Student: What is the target?

Tutor: CcmA from Salinisphaeraceae, the ATP-binding protein of a heme ABC transporter. The site is mostly helical, mixing nonpolar and charged side chains.

Student: The target sequence is MAWQCSSRRHGQRLRRPACLAGPSFGRAVHRDVLMSSPVMLTAEGLVITRGDRVLLRGFDLSVDPGERVHLKGPNGVGKSTLIKVLCGLRRAEEGRVCWHGTDIRHDPDSYERSLLYIGHENALNPDLSAVENLHSLQAILGCETEGVERALQDAGLKGRMHLPCRKLSAGQRRRAALSRLLSSRHPLWILDEPAAALDAAGRAWLEAMMLAHGEAGGAVLFSAHEPLAEAGCRVVELT

The starting binder, a nanobody, is QVQLVESGGGLVQPGRSLRLSCAASGYEFAIPLMAWYRQAPGKQRELVASITYYGNTKYADSVKGRFTISRDNGKNTVYLQMNSLKPEDTAVYYCNVLGYNYWGQGTQVTVSS

Folding the sequences together gives this model.
Amino acid sequence: MAWQCSSRRHGQRLRRPACLAGPSFGRAVHRDVLMSSPVMLTAEGLVITRGDRVLLRGFDLSVDPGERVHLKGPNGVGKSTLIKVLCGLRRAEEGRVCWHGTDIRHDPDSYERSLLYIGHENALNPDLSAVENLHSLQAILGCETEGVERALQDAGLKGRMHLPCRKLSAGQRRRAALSRLLSSRHPLWILDEPAAALDAAGRAWLEAMMLAHGEAGGAVLFSAHEPLAEAGCRVVELT
Amino acid sequence: QVQLVESGGGLVQPGRSLRLSCAASGYEFAIPLMAWYRQAPGKQRELVASITYYGNTKYADSVKGRFTISRDNGKNTVYLQMNSLKPEDTAVYYCNVLGYNYWGQGTQVTVSS
């Protein structure tokens, strides 16, 4: 949340950080675009702590276009902390995170335009409707608010998007947060436990969205409590 | 439960055209990925074409330039326009949604003189 909010004065004019003019970005890439450096995101020698405890030491990661990367490990191993570091929401003690070879700290606005982060919590005010929540979020991020209602409808909230979020089920609230994926032009998705609270139909929907994003040349990095379809996902085990 | 209804199959002469459609119902979400597969007698089911919610398309090499996939997101309906049909296109054509999770019953396409 906060990471996406910090670029408010750039978001609306710079929504095109997906580096594409529209929904066909994957097609534009596959024939005539030079992909000589396919690596999108790297983590190099990260040392990550929680208080005095070292959670990860010397951690390396790369995420390439089209990949779906599953961060796997026991609760408390540092998945959410690592995700926040990869998003630039938290500093590692050592090492760096690079976007297309550039340290994200040196060009945070470019990275923010390329990243869609959805955290473990939905970040929804329970007294506001899904529409009101997402309009407020998009305004804070400097993103366009057009299409919020369509995305909510397409996430299965038709007829419910104007109810206070306290009236929604946990799964409906999660789908409201995930509706941002439907309007996304960001090449990189980082998703913290995105399937939490979803029933089988919602999980299948989420998996299909991640698959479609990968087929368009985008990349997904996610953590998951339950096994998602791991065919075609690269698993990174955290111990 | 998602239900899929395929239609538009039939018997046609080589060089002619058919348009297949598949309507998905029982699903309150816009479907992120819709596809057509086909299975000829004695062969494995193969991808013919796919299309994402965003309009990105993918085609098998054997049908490129002859087949066009399209969709109507508001109706959760996917179409396959099949031009310049060949006997090799004879197969049962299946609609697939949500990547790999749901399949239709299939519609027969037969191309023969």
């Amino acid at each position: 949340m906060a990471w996406q909010c910090s670029s408010r004065r750039h978001g609306q004019r710079l929504r095109r950080p997906a580096c594409l003019a529209g929904p066909s970005f994957g097609r534009a890439v596959h024939r005539d675009v030079l992909m000589s450096s396919p690596v999108m995101l790297t983590a190099e020698g990260l040392v990550i702590t929680r208080g005095d405890r070292v959670l990860l030491r010397g951690f390396d990661l790369s995420v390439d276009p089209g990949e779906r990367v599953h961060l796997k490990g026991p609760n408390g191993v540092g998945k959410s902390t690592l995700i926040k570091v990869l998003c630039g929401l938290r500093r590692a003690e050592e090492g760096r995170v690079c976007w297309h070879g550039t340290d994200i700290r040196h060009d945070p606005d470019s990275y923010e335009r390329s990243l869609l982060y959805i955290g473990h919590e939905n970040a929804l005010n329970p007294d506001l409707s899904a529409v009101e929540n997402l309009h407020s979020l998009q305004a804070i991020l400097g993103c366009e608010t057009e299409g919020v209602e369509r995305a909510l409808q397409d996430a299965g909230l038709k007829g419910r998007m104007h109810l206070p979020c306290r009236k929604l089920s946990a799964g409906q609230r999660r789908r409201a947060a995930l509706s941002r994926l439907l309007s996304s032009r960001h090449p990189l998705w980082i998703l913290d436990e995105p399937a939490a609270a979803l029933d089988a139909a919602g999980r299948a929907w989420l998996e299909a969205m991640m698959l479609a994003h990968g087929e368009a040349g985008g990349a997904v990095l996610f953590s998951a409590h339950e096994p998602l379809a791991e065919a075609g996902c690269r698993v990174v085990e955290l111990t | 439960q998602v239900q899929l209804v395929e239609s538009g199959g039939g018997l046609v002469q080589p060089g002619r055209s058919l348009r297949l459609s598949c309507a998905a119902s029982g699903y309150e979400f816009a479907i992120p990925l819709m596809a057509w597969y086909r299975q000829a007698p004695g062969k494995q089911r193969e991808l013919v074409a796919s299309i994402t919610y965003y309009g990105n398309t993918k085609y098998a090499d054997s049908v490129k330039g002859r087949f066009t996939i399209s969709r109507d997101n508001g109706k959760n309906t996917v179409y396959l326009q099949m031009n310049s049909l060949k006997p090799e296109d004879t197969a049962v054509y299946y609609c697939n949604v949500l990547g790999y999770n749901y399949w239709g019953q299939g519609t027969q396409v037969t191309v023969s003189s």

Tutor: Numbering is sequential along each chain, with no antibody scheme. All structures and outcomes here are computed, not measured. Each mutant builds on the best design so far and is compared with it.

Student: What happens with F to I at position 29 and Y to W at position 53?

Tutor: F29, in CDR1, lies against target A155, R175 and W205, while Y53, in CDR2, hydrogen-bonds to target D154. Predicted affinity is lower. No reliable pose emerges, and either change could be responsible.

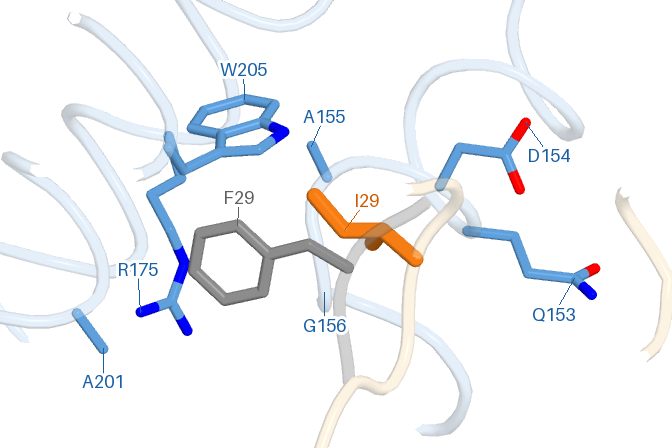
F to I at position 29, overlaid on the earlier pose near target A155 and W205, with the old side chain gray, the new orange and target residues blue. These views use one predicted model apiece and draw its polar contacts as dashes; the text goes by what most predictions agree on, which may be fewer bonds.

Student: And L to K at position 98?

Tutor: L98, in CDR3, rests on target A208. Predicted affinity is higher, so K98 stays. The pose shifts and lysine only grazes A208, so its contacts don't explain the gain.

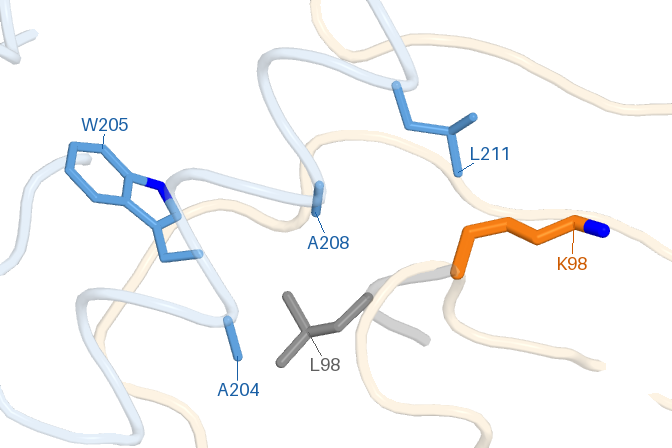
L to K at position 98, near target A208 and L211.

Student: Y to F at position 54, with Y to E at position 100?

Tutor: Y54 meets target L182 and hydrogen-bonds to the L181 backbone; Y100 now bonds to the target's A201 backbone and touches A204. The pair gives higher predicted affinity and is kept. In a shifted pose, F54 nestles among target R31, L182, W189, M209 and A212, while E100 hardly reaches A204. Shedding the hydroxyl may suit this largely nonpolar pocket, though neither change is isolated.

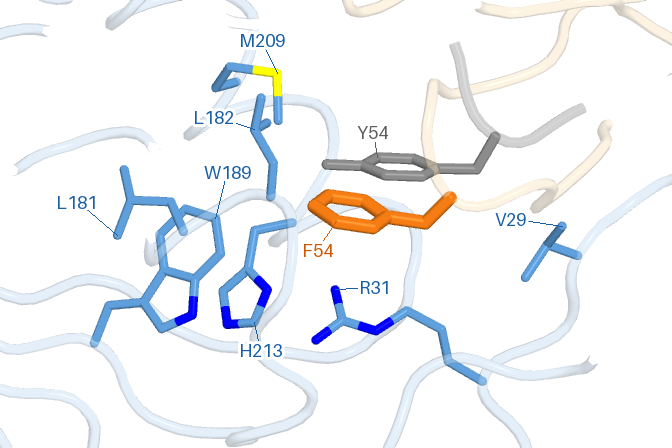
Y to F at position 54, near target L182, W189 and M209.

Student: What about P to E at position 32?

Tutor: P32 sits against target W205, A208 and M209. Predicted affinity is much lower, with no dependable pose. A charge probably suits this greasy patch poorly, and proline may also brace the loop.

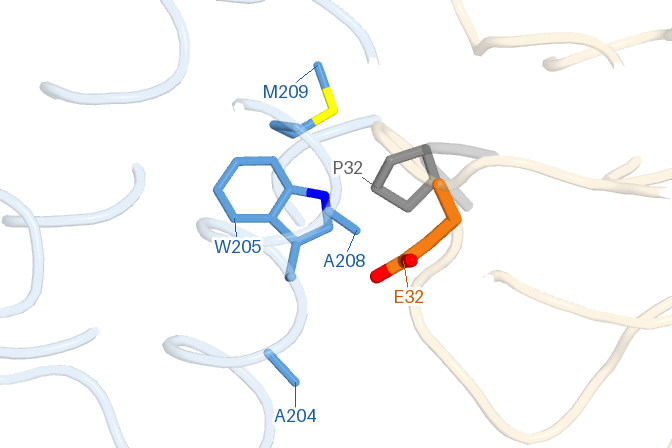
P to E at position 32, overlaid on the earlier pose near target W205 and M209.

Student: T to M at position 52?

Tutor: T52 touches target A212. Methionine leaves predicted affinity far lower and the pose uncertain. There may be no room for a longer side chain against this helix.

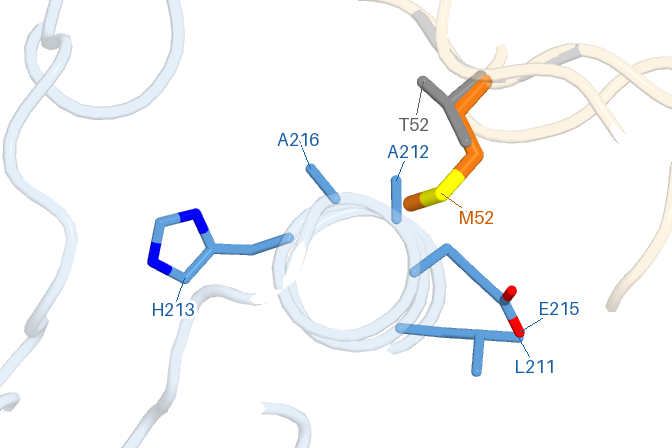
T to M at position 52, overlaid on the earlier pose near target A212.

Student: Suppose we make Y to G at position 53 and F to L at position 54.

Tutor: Y53 bonds to target D154 and contacts L182 and M209; F54 occupies the neighboring pocket. Predicted affinity is much lower. No convincing pose remains, perhaps because both rings and the tyrosine's hydrogen bond disappear together.

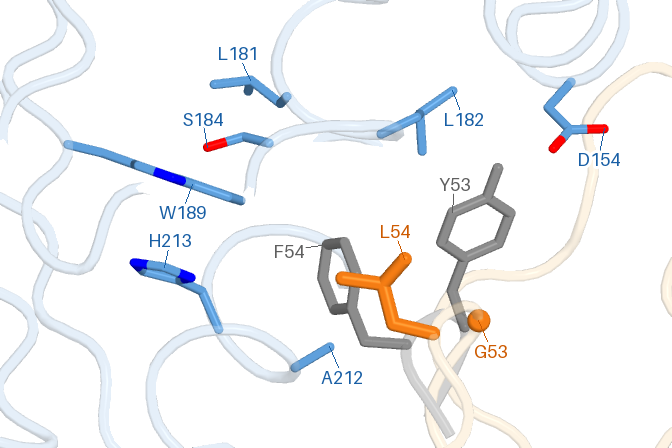
Y to G at position 53 and F to L at position 54, near target D154 and L182.

Student: And F to D at position 54?

Tutor: This replaces the ring lying against target L182, W189 and M209. The result is far lower predicted affinity, without a trustworthy pose. Burying a carboxylate among those residues is probably costly.

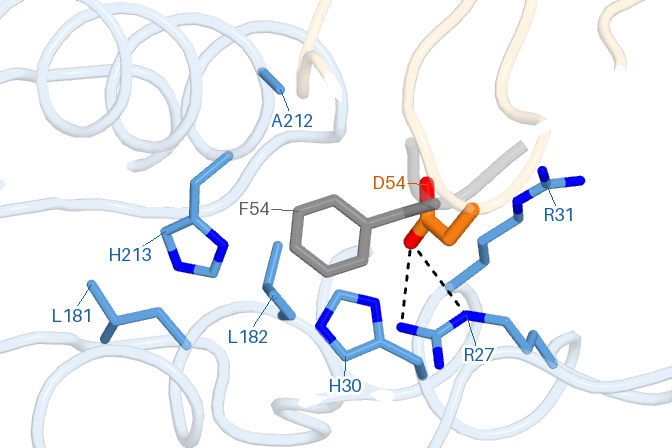
F to D at position 54, near target R31 and L182.

Student: Y to I at position 53, plus F to N at position 54?

Tutor: These rings contact target D154 and the L182 pocket, respectively. Predicted affinity is lower. I53 still touches D154 but cannot hydrogen-bond through its side chain, and N54 only brushes L181 and L182. A new bond from binder K58 to the target's E215 backbone apparently doesn't compensate.

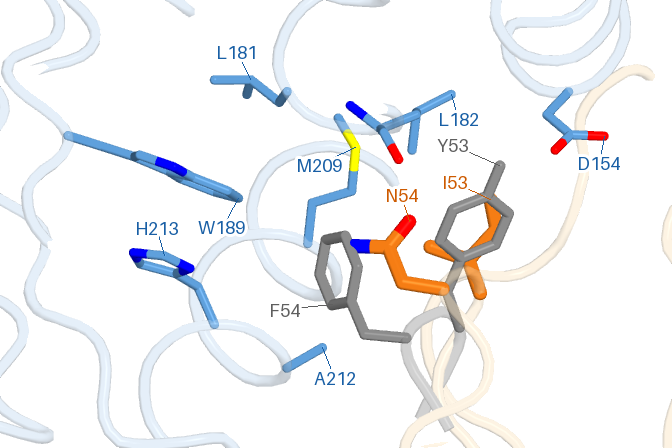
Y to I at position 53 and F to N at position 54, near target D154 and L182.

Student: How about F to G at position 29 and F to Y at position 54?

Tutor: F29 covers target A155, R175, A201 and W205; F54 sits in its pocket. Together the changes make predicted affinity much lower. The pose moves, G29 skims target Q153 through G156, and Y54 regains its L181 backbone bond but loses most pocket contacts. Lost packing at either position could explain it.

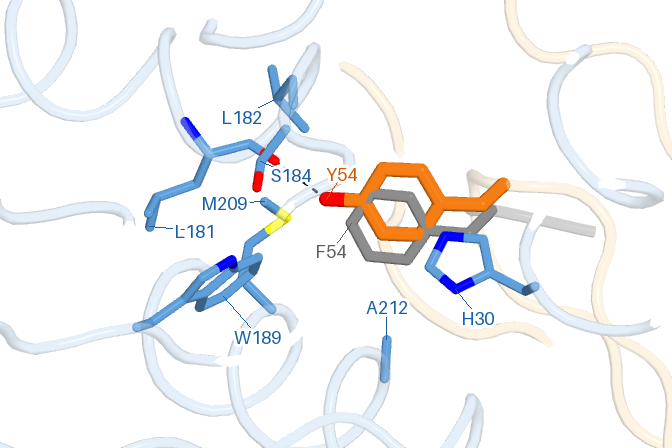
F to Y at position 54, near target L181 and L182.

Student: K to Y at position 98?

Tutor: K98 has only a glancing contact with target A208. Predicted affinity is about the same, and lysine stays. Tyrosine lies against A208 and L211, so added contact here needn't help.

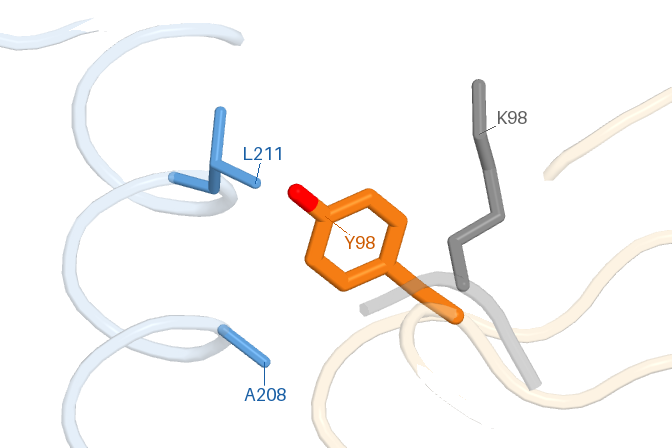
K to Y at position 98, near target A208 and L211.

Student: What of F to Y at position 29 with F to N at position 54?

Tutor: Again, F29 leans on target A155 and W205, and F54 on the L182 pocket. Predicted affinity is higher, and both changes carry forward. Y29 keeps A155 and W205, N54 hydrogen-bonds to the target backbone at L182 and S184, and binder K58 bonds to the E215 backbone. These bonds may outweigh the losses, including binder E28's salt bridge to target R175. Since N54 also appears in the less favorable mutant with I53, context seems to matter.

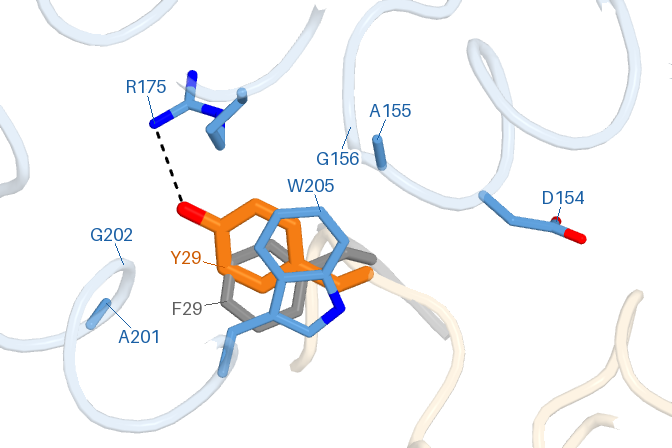
F to Y at position 29, near target A155 and W205.

Student: E to H at position 28 and P to F at position 32?

Tutor: E28 now just grazes target Q153 and G156, whereas P32 fits against W205, A208 and M209. This mutant has far lower predicted affinity and no credible pose. Crowding at position 32 is plausible, though the histidine may contribute.

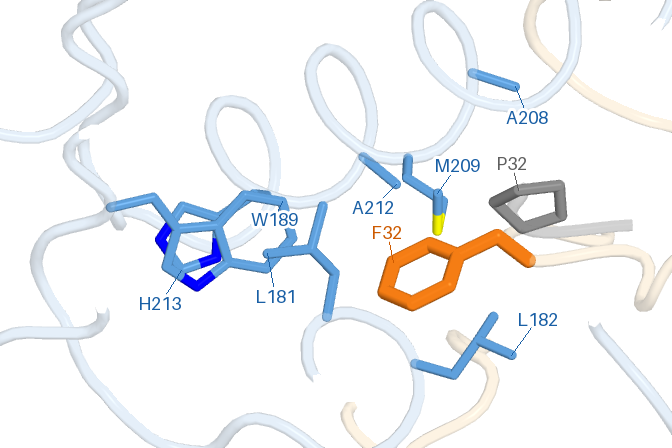
P to F at position 32, near target A208 and M209.

Student: L to V at position 33, together with G to M at position 99?

Tutor: L33 spans target L211, A212 and E215; G99 scarcely meets L211. Predicted affinity is much lower. V33 retains only A212, M99 reaches A204 and W205, and binder K58 loses E215. Valine may be too short, or methionine may nudge the binder aside.

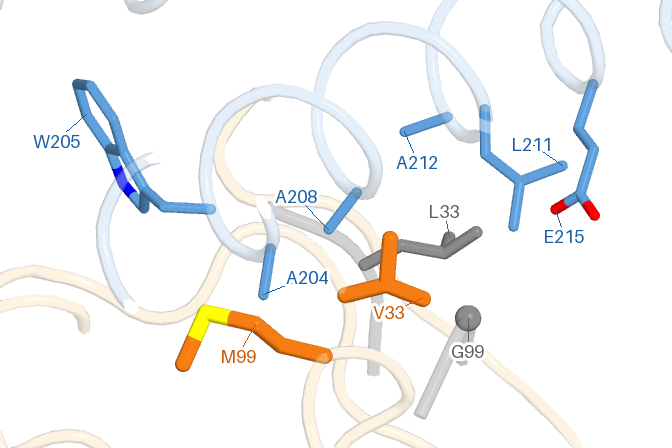
L to V at position 33 and G to M at position 99, near target W205 and A212.

Student: P to L at position 32 and E to M at position 100?

Tutor: P32 adjoins target W205, A208 and M209, and E100 is marginally in touch with A204. Predicted affinity ends up far lower, with the pose unresolved. Leucine is nonpolar, so proline's shape may matter, although M100 could share the blame.

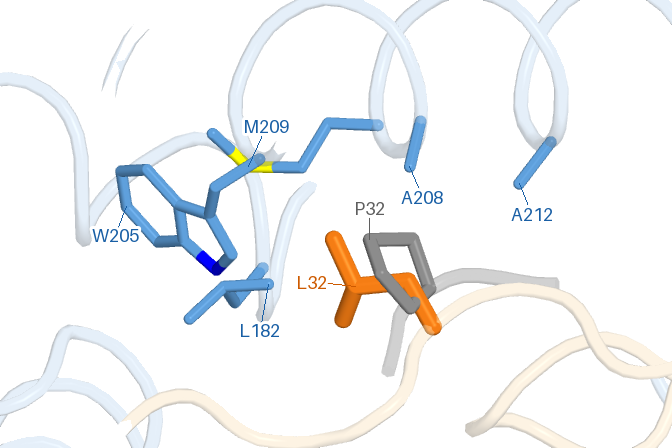
P to L at position 32, near target W205 and M209.

Student: Y to H at position 29, with P to F at position 32?

Tutor: Both old residues contact target W205, and Y29 also meets A155. Much lower predicted affinity follows, with no reliable pose. Losing proline is the common thread with earlier mutants, but H29 may also cover W205 less well.

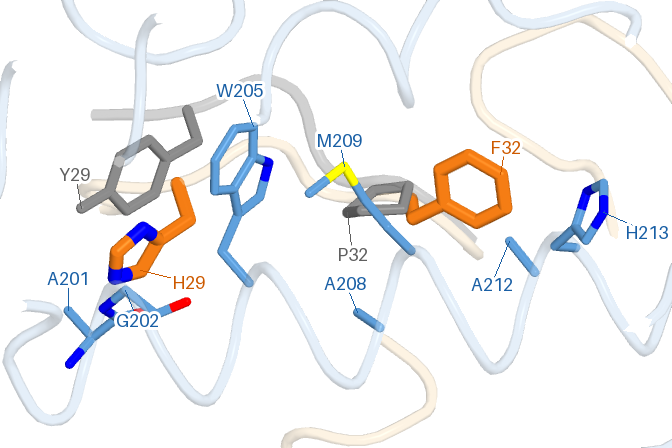
Y to H at position 29 and P to F at position 32, overlaid on the earlier pose near target W205.

Student: N to W at position 54?

Tutor: N54 bonds to the target backbone at L182 and S184. With tryptophan, predicted affinity is higher, making this the best design so far. W54 hydrogen-bonds to the L181 and L182 backbone while pressing against L182, W189, A212 and H213. Its indole likely combines phenylalanine's pocket filling with asparagine's ability to donate a hydrogen bond.

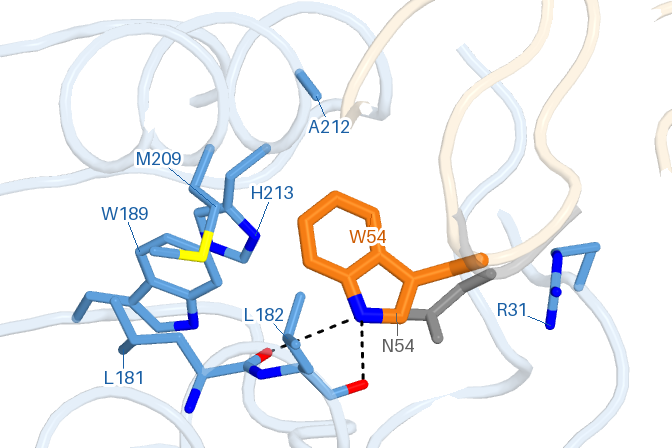
N to W at position 54, near target L181, L182 and W189.

Student: N to F at position 56 and K to Y at position 58?

Tutor: N56 touches target A216, and K58 makes a salt bridge and a backbone hydrogen bond with target E215. Predicted affinity is far lower, and no pose is convincing. Losing the charge pair or crowding A216 could be the cause.

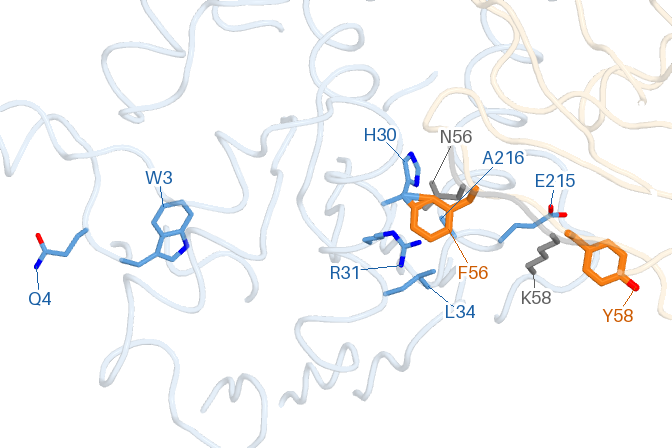
N to F at position 56 and K to Y at position 58, near target E215 and A216.

Student: Which design is best overall?

Tutor: The one carrying Y29, W54, K98 and E100. Its predicted affinity is much higher than the starting binder's, and its interface is confidently modelled. Its sequence is QVQLVESGGGLVQPGRSLRLSCAASGYEYAIPLMAWYRQAPGKQRELVASITYWGNTKYADSVKGRFTISRDNGKNTVYLQMNSLKPEDTAVYYCNVKGENYWGQGTQVTVSS

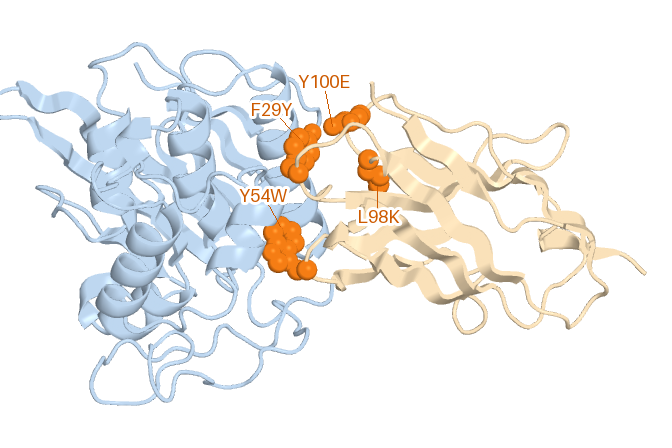
The final complex, with the target pale blue, the binder pale orange and side chains differing from the start as orange spheres.

Student: So what does this target want?

Tutor: The predictions favor an interface carried by CDR1 and CDR2. Binder position 54 does best with tryptophan, which fills the target's L182 and W189 pocket and bonds to its backbone. They also favor an aromatic ring at 29 against target W205, proline at 32, leucine at 33, compact threonine at 52, tyrosine at 53 for target D154, and N56 and K58 near target A216 and E215. Several of these preferences rest on paired changes, so they are less certain. Extra packing at 98 offers no evident gain. Avoid acidic side chains at 32 and 54, a long one at 52, and stripping the rings from 29 or 53.